# Variants of a minibinder against sand fly salivary protein 15a

The starting design was a 92-residue minibinder that could not be placed reliably on its target, salivary protein 15a from *Phlebotomus duboscqi*. Every structure and every effect reported here rests on computation, not measurement.

Target sequence: ETPSQKCEEKYKGNTDKISCLHHCKYQYYGFIDVNYNIAQSEIRKFSNVLMDYGVVDKSKKRELKKVMHECAKQVKKEARKDSHWLNCRTSINYYRCVLTSKLIGPQRFDKAIQDYDKTISV

Starting design: SEEELLRKGKELQKRLKKELGEKPRVEVSFVEGKLPEVFVFHYNPKGTFTEKEIKRSRRVVERLGKEVFKEYEFEMELPVMDNLNLAVLTIL

A model of the two together, with the target as the first chain:
């Protein structure tokens, strides 16, 4: 069972929480932890996946990790300023922040994550 | 108002479901110090959307967004990543 299959089954009866489906997947990928934190290990994992699947050139490793760190800080700050914030939105807004960096081609990203998902048994 | 935007978000979701099927979802975000954002998710359970599917979905979202939120000025951002086709309307 892949992270996508597991998370889709978990939320099939509660589709109004689609951001939590995204968090569930990202948590299994190792890009965010179960408590919605994005620390060095999560950044290392995410950046390594993107480089391993050819989404970001390995020569850009330092720049990519800097962007991810800055995005993690920004999203945490924004979460504290929204009275309607659900912690699950952290993963989506982190994702949006990273993708706006121009380091990542969106089509390559979607393919890479889909392929990575298939390598994980949960 | 936040209540009115929440109500319009539900209306947009209803119209999107009629045209795109039961998968679209709309969430509204109110971050202090930021303009309100209307998130439109169109989920593809079989993987990523093709470029053609993304373009069709975006046209529907743009049209219905303009109809439902016509009393407002907004900017539309169309980030499309992984198996979600995401659009964000920032209410000005």

Each trial mutated the best design so far, called the working design, and was compared with it. Mutations always refer to the binder, and target residues are marked as such.

## 1. N83->K

N83->K put a positive charge at a loop position with no assignable target partner. It left the design, by prediction, an equally good binder and was not kept. The pose remained uncertain.

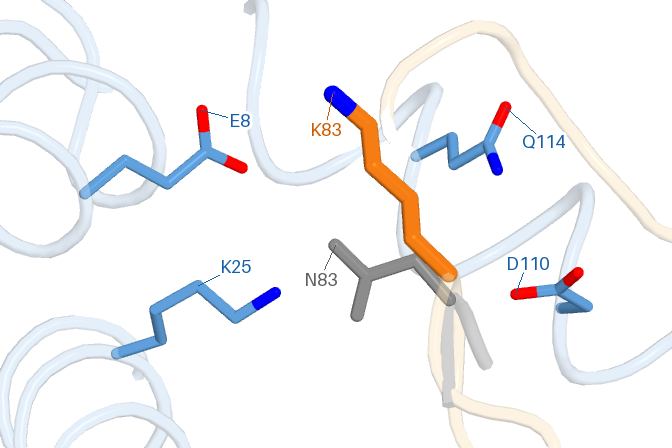
N83->K with target E8, K25, D110 and Q114, showing the old side chain in gray, the new one in orange and target residues in blue. In every panel, a dashed line is a polar contact in that particular model; the discussion ignores those that don't recur across predictions.

## 2. E2->K and N83->G

E2->K reversed a charge in helix 1, and N83->G removed the loop side chain. The pair appeared probably detrimental to predicted binding and was dropped. No dependable contacts were available to explain this.

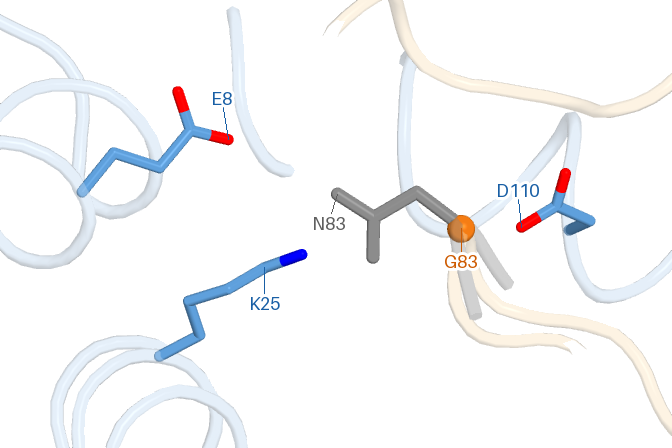
N83->G with target E8, K25 and D110.

## 3. F30->T, V31->H, D82->L and V88->Q

Three loop mutations, F30->T, V31->H and D82->L, accompanied V88->Q in strand 4. The variant was predicted to bind less strongly and was set aside. Its placement was unresolved, as was the cause.

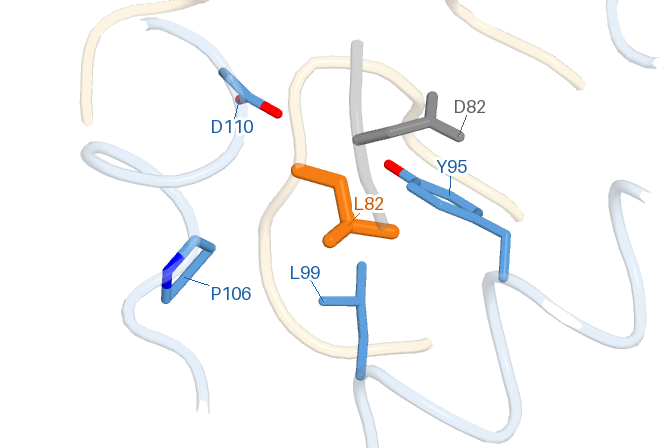
D82->L with target Y95, L99, P106 and D110, the old binder superimposed on the new pose.

## 4. V88->Y

V88->Y exchanged a small strand 4 side chain, of unknown contacts, for a large aromatic one. With it in place, the binder underperformed the working design in the prediction, so valine stayed. The position may tolerate bulk poorly, although no reliable pose supported that inference.

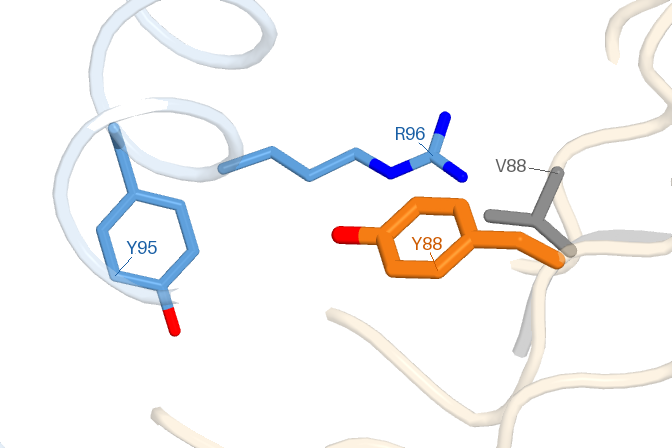
V88->Y with target Y95 and R96.

## 5. E2->Y and R25->Y

E2->Y and R25->Y replaced charged residues in helix 1 and strand 1 with tyrosines. They left predicted binding about as good as before and were not retained. The binder still lacked a definite position.

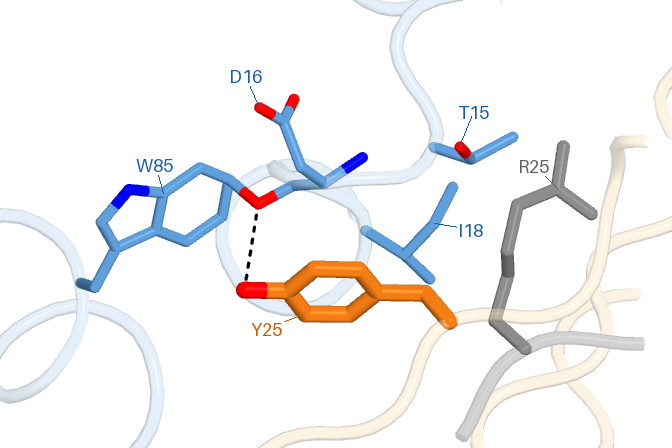
R25->Y with target T15, D16, I18 and W85.

## 6. F39->L and M81->F

F39->L removed an aromatic ring from strand 2, while M81->F added one to a loop. The pair appeared inconsequential for modelled binding and did not settle the pose. The working design stood.

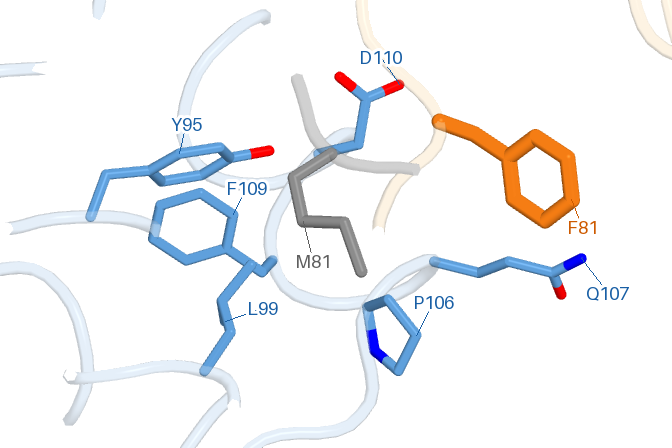
M81->F with target Y95, L99, P106, Q107, F109 and D110.

## 7. S29->E, F30->L, V31->F and M81->F

M81->F recurred with S29->E in strand 1 and the adjoining loop mutations F30->L and V31->F. This variant was expected to bind less strongly and was discarded. With no trustworthy pose, the loss went unexplained.

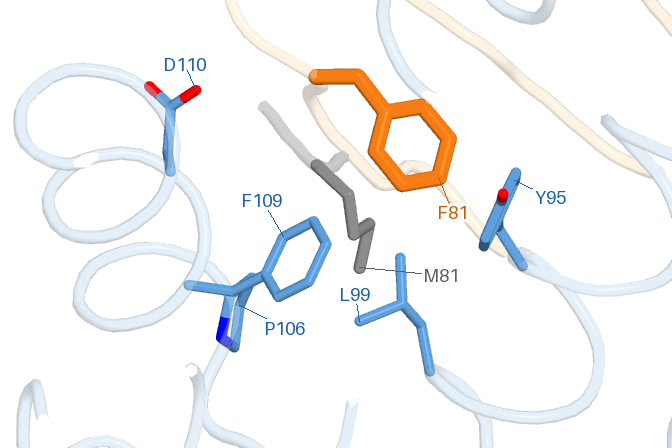
M81->F with target Y95, L99, P106, F109 and D110.

## 8. K23->W and R25->S

K23->W, in a loop, and R25->S, in strand 1, replaced two long, positive side chains that had no established contacts. With both in place, the binder far outperformed the working design in the prediction and succeeded it.

The binder now had a defined pose. W23 lay against target T15, I18 and L21, while S25 met target D16 and I18 and hydrogen-bonded to the latter's backbone. The broad indole plausibly anchored the binder on this largely nonpolar patch, with the small serine letting the strand approach. Neither mutation was tested alone.

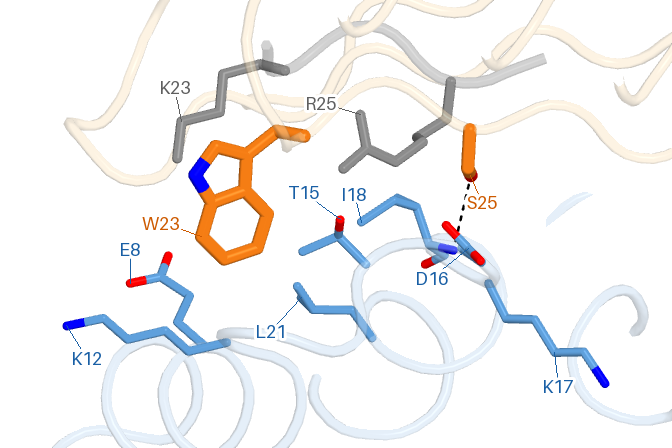
K23->W and R25->S with target E8, K12, T15, D16, K17, I18 and L21.

## 9. T48->S and N83->K

T48->S and N83->K altered two loops. T48 had hydrogen-bonded to target D110 and Q114, and N83 to target K25 and, through its backbone, target D110. The mutations left an equally good predicted binder and were not carried forward.

S48 preserved both hydrogen bonds, and K83 traded the bond to target K25 for a salt bridge with target E8. One polar contact may simply have compensated for another.

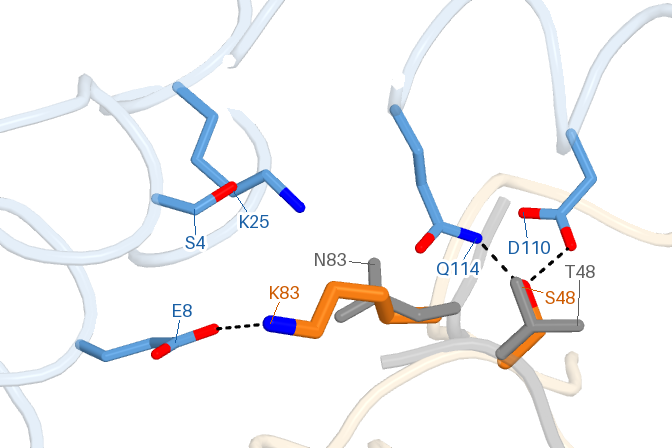
N83->K and T48->S with target S4, E8, K25, D110 and Q114.

## 10. E2->K, L6->K, F30->L and E32->K

E2->K and L6->K in helix 1 joined the loop mutations F30->L and E32->K. E2 had grazed target S83 and H84, L6 and F30 had rested on target H84, and the backbones of F30 and E32 had bonded to target D82 and K81, respectively. The set appeared inconsequential for predicted binding and was not adopted.

K2 and K6 made no lasting contact, and L30 and K32 only brushed the target loop. New packing elsewhere, including W23 on target K12, may have offset these losses.

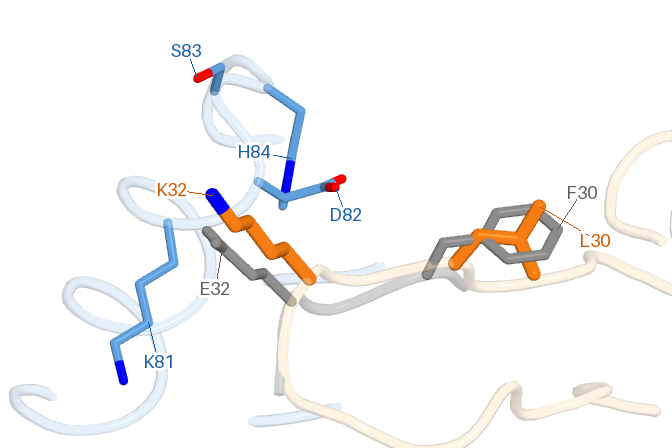
F30->L and E32->K with target K81, D82, S83 and H84.

## 11. K17->R, E22->D, V31->E and P79->F

K17->R in helix 1 came with E22->D, V31->E and P79->F in loops. K17 had bonded to target T15 and D16, E22 had contacted target T15, V31 had leaned on target E78 and D82, and P79 had no steady partner. The variant was predicted to bind less strongly and was rejected.

R17 kept the lysine's bonds, D22 kept a backbone bond, and F79 reached target R96. E31, however, sat close to the acidic target E78 and D82, and binder S29 and F30 lost their hydrogen bonds to the latter. Charge repulsion was a plausible cause, though not isolated.

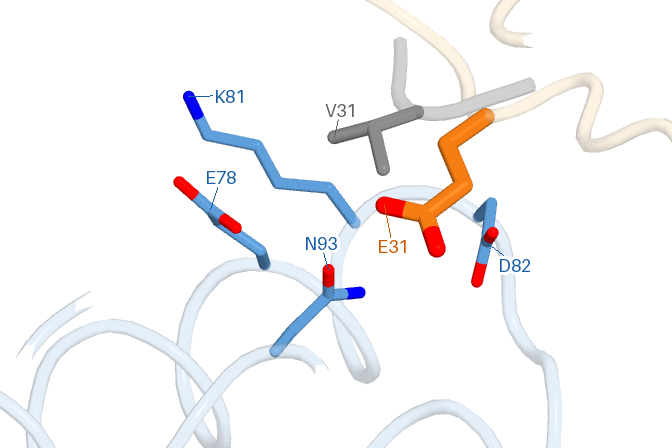
V31->E with target E78, K81, D82 and N93.

## 12. P24->V, F41->Y, T48->S and V80->I

P24->V and F41->Y changed strands 1 and 2, and T48->S and V80->I changed loops. P24 had skimmed target T15, F41 had covered target I18, S19 and I92, T48 had bonded to target D110 and Q114, and V80 had contacted target Y95 and P106. With these mutations, the binder outperformed the working design in the modelling and took its place.

Y41 retained the same partners, V24 and I80 made only glancing contact, and S48 bonded to target D110. Elsewhere, F30 gained a backbone bond to target S83, and W23 exchanged target I18 for K12. The contacts singled out no cause.

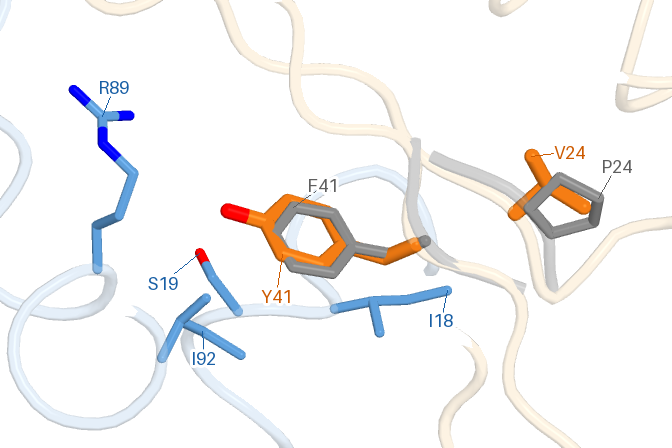
F41->Y and P24->V with target I18, S19, R89 and I92.

## 13. K17->L, V28->D, E32->D and Y41->I

This trial combined K17->L, V28->D, E32->D and Y41->I. K17 had held target T15 and D16, V28 in strand 1 had grazed target H84 and R89, E32 had bonded to the backbone of target K81, and Y41 had covered target I18, S19 and I92. The mutations left a weaker predicted binder and were dropped.

L17 lost the lysine's contacts, whereas D28 gained a backbone bond to target R89, and D32 and I41 kept their partners. Binder Q13 and S25 also lost hydrogen bonds, so erosion of the polar network around target T15, D16 and I18 may have been responsible.

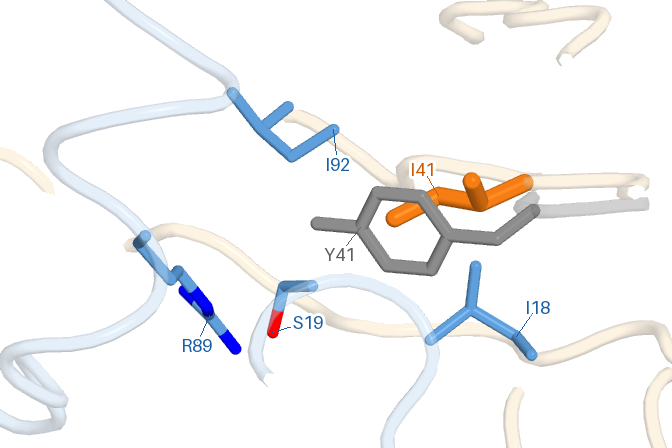
Y41->I with target I18, S19, R89 and I92.

## 14. S29->E and F30->L

S29->E and F30->L replaced two residues hydrogen-bonded to target D82; F30 had also paired with the backbone of target S83 and rested on target H84. The pair appeared detrimental to computed binding and was not kept.

E29 gained a salt bridge with target R89 and packing against target W85, but L30 scarcely reached the target. Loosening from the target loop may have outweighed these gains, although F30->L had been tolerated among other mutations in trial 10.

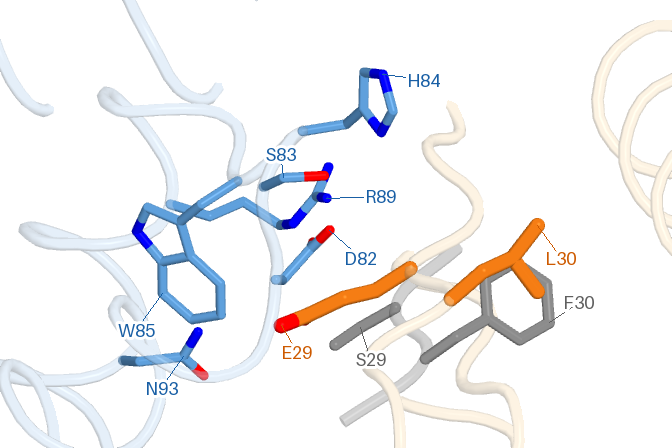
S29->E and F30->L with target D82, S83, H84, W85, R89 and N93.

## 15. D82->G

D82->G removed a binder loop carboxylate that had hydrogen-bonded to target Y95 and pressed against target D110. The variant was predicted to bind more strongly and became the working design.

G82 only brushed target D110, while neighbouring binder N83 gained a backbone hydrogen bond to it. Relief of repulsion between the two aspartates, perhaps aided by glycine's flexibility, likely outweighed the lost bond.

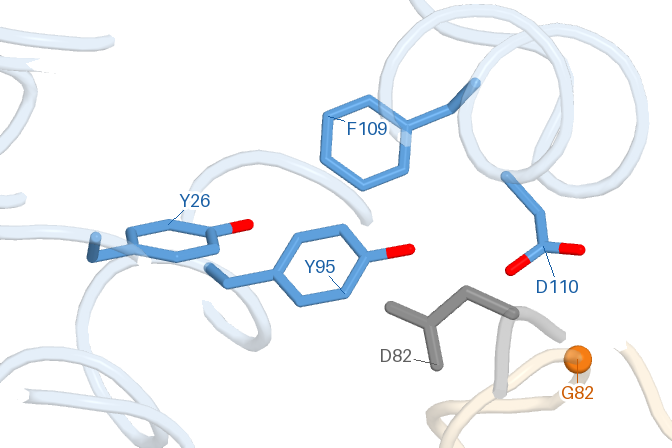
D82->G with target Y26, Y95, F109 and D110.

## 16. W23->R, F30->L, V31->E and E32->K

W23->R, F30->L, V31->E and E32->K all fell in loops. W23 had spanned target E8, Y11, K12, T15 and L21, and the other three had lined target E78 and K81 to H84. With these in place, the binder fell far short of the working design in the prediction and was discarded.

R23 merely grazed target T15 and I18, and L30 lost steady contact. E31 formed salt bridges with target R80 and R89, and the K32 backbone bonded to target R80. Loss of the tryptophan's broad packing probably contributed, though its share could not be separated.

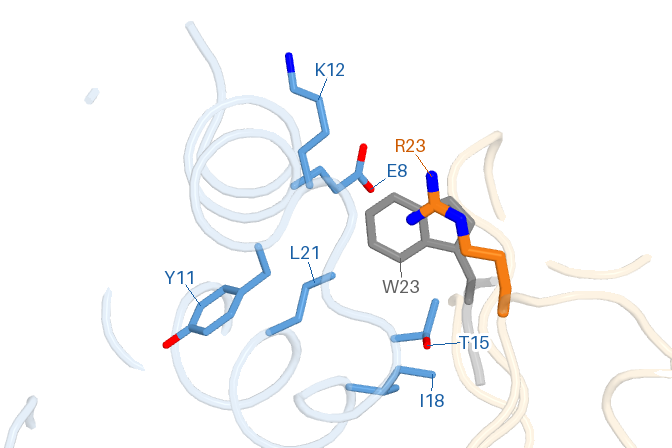
W23->R with target E8, Y11, K12, T15, I18 and L21.

## 17. L84->A

L84->A shortened a strand 4 side chain that had rested against target H22. It left a weaker predicted binder, and leucine was retained. A84 hardly reached target H22 and Y95, suggesting that leucine's nonpolar bulk had filled useful space.

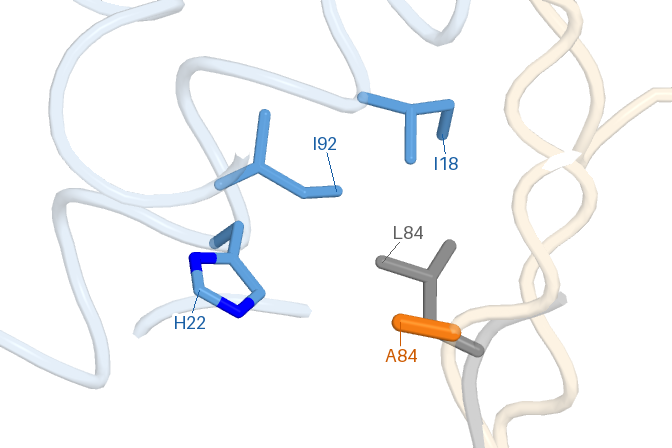
L84->A with target I18, H22 and I92.

## The resulting design and the target's preferences

The best design came from trial 15 and carried K23->W, P24->V, R25->S, F41->Y, T48->S, V80->I and D82->G. It was predicted to bind far better than the start, with a confidently modelled interface.

Final design: SEEELLRKGKELQKRLKKELGEWVSVEVSFVEGKLPEVFVYHYNPKGSFTEKEIKRSRRVVERLGKEVFKEYEFEMELPIMGNLNLAVLTIL

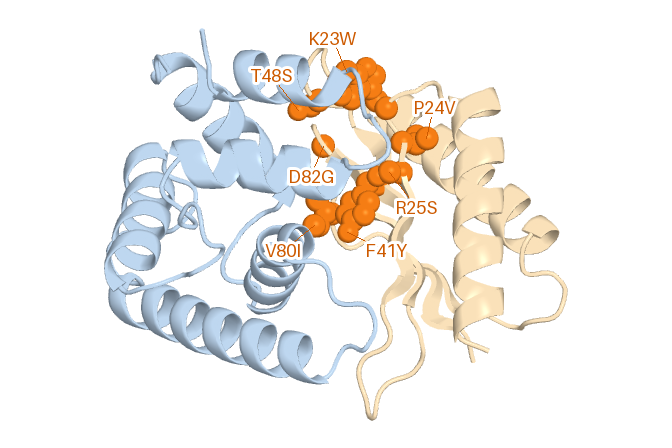
The final complex, with the target pale blue, the binder pale orange and side chains that differ from the start as orange spheres.

The predictions most clearly favored a large aromatic at binder position 23, against target Y11, T15 and L21, together with a small hydrogen-bonding residue at 25. Single mutations supported glycine over aspartate at 82, beside target D110, and leucine over alanine at 84, against target H22. Combined mutations suggested, less firmly, a positive residue at 17 for target D16, an aromatic at 41 over target I18 and I92, and serine, phenylalanine and valine at 29 to 31 along the target loop. Salt bridges joined binder E27 to target R89, binder K34 to target E78, and binder E37 and E77 to target R96, but these positions were never varied.

The predictions disfavored acidic side chains facing target E78, D82 or D110, and variants that gave up the packing at binder positions 23 or 84. New salt bridges did not rescue variants that lost established packing and backbone hydrogen bonds.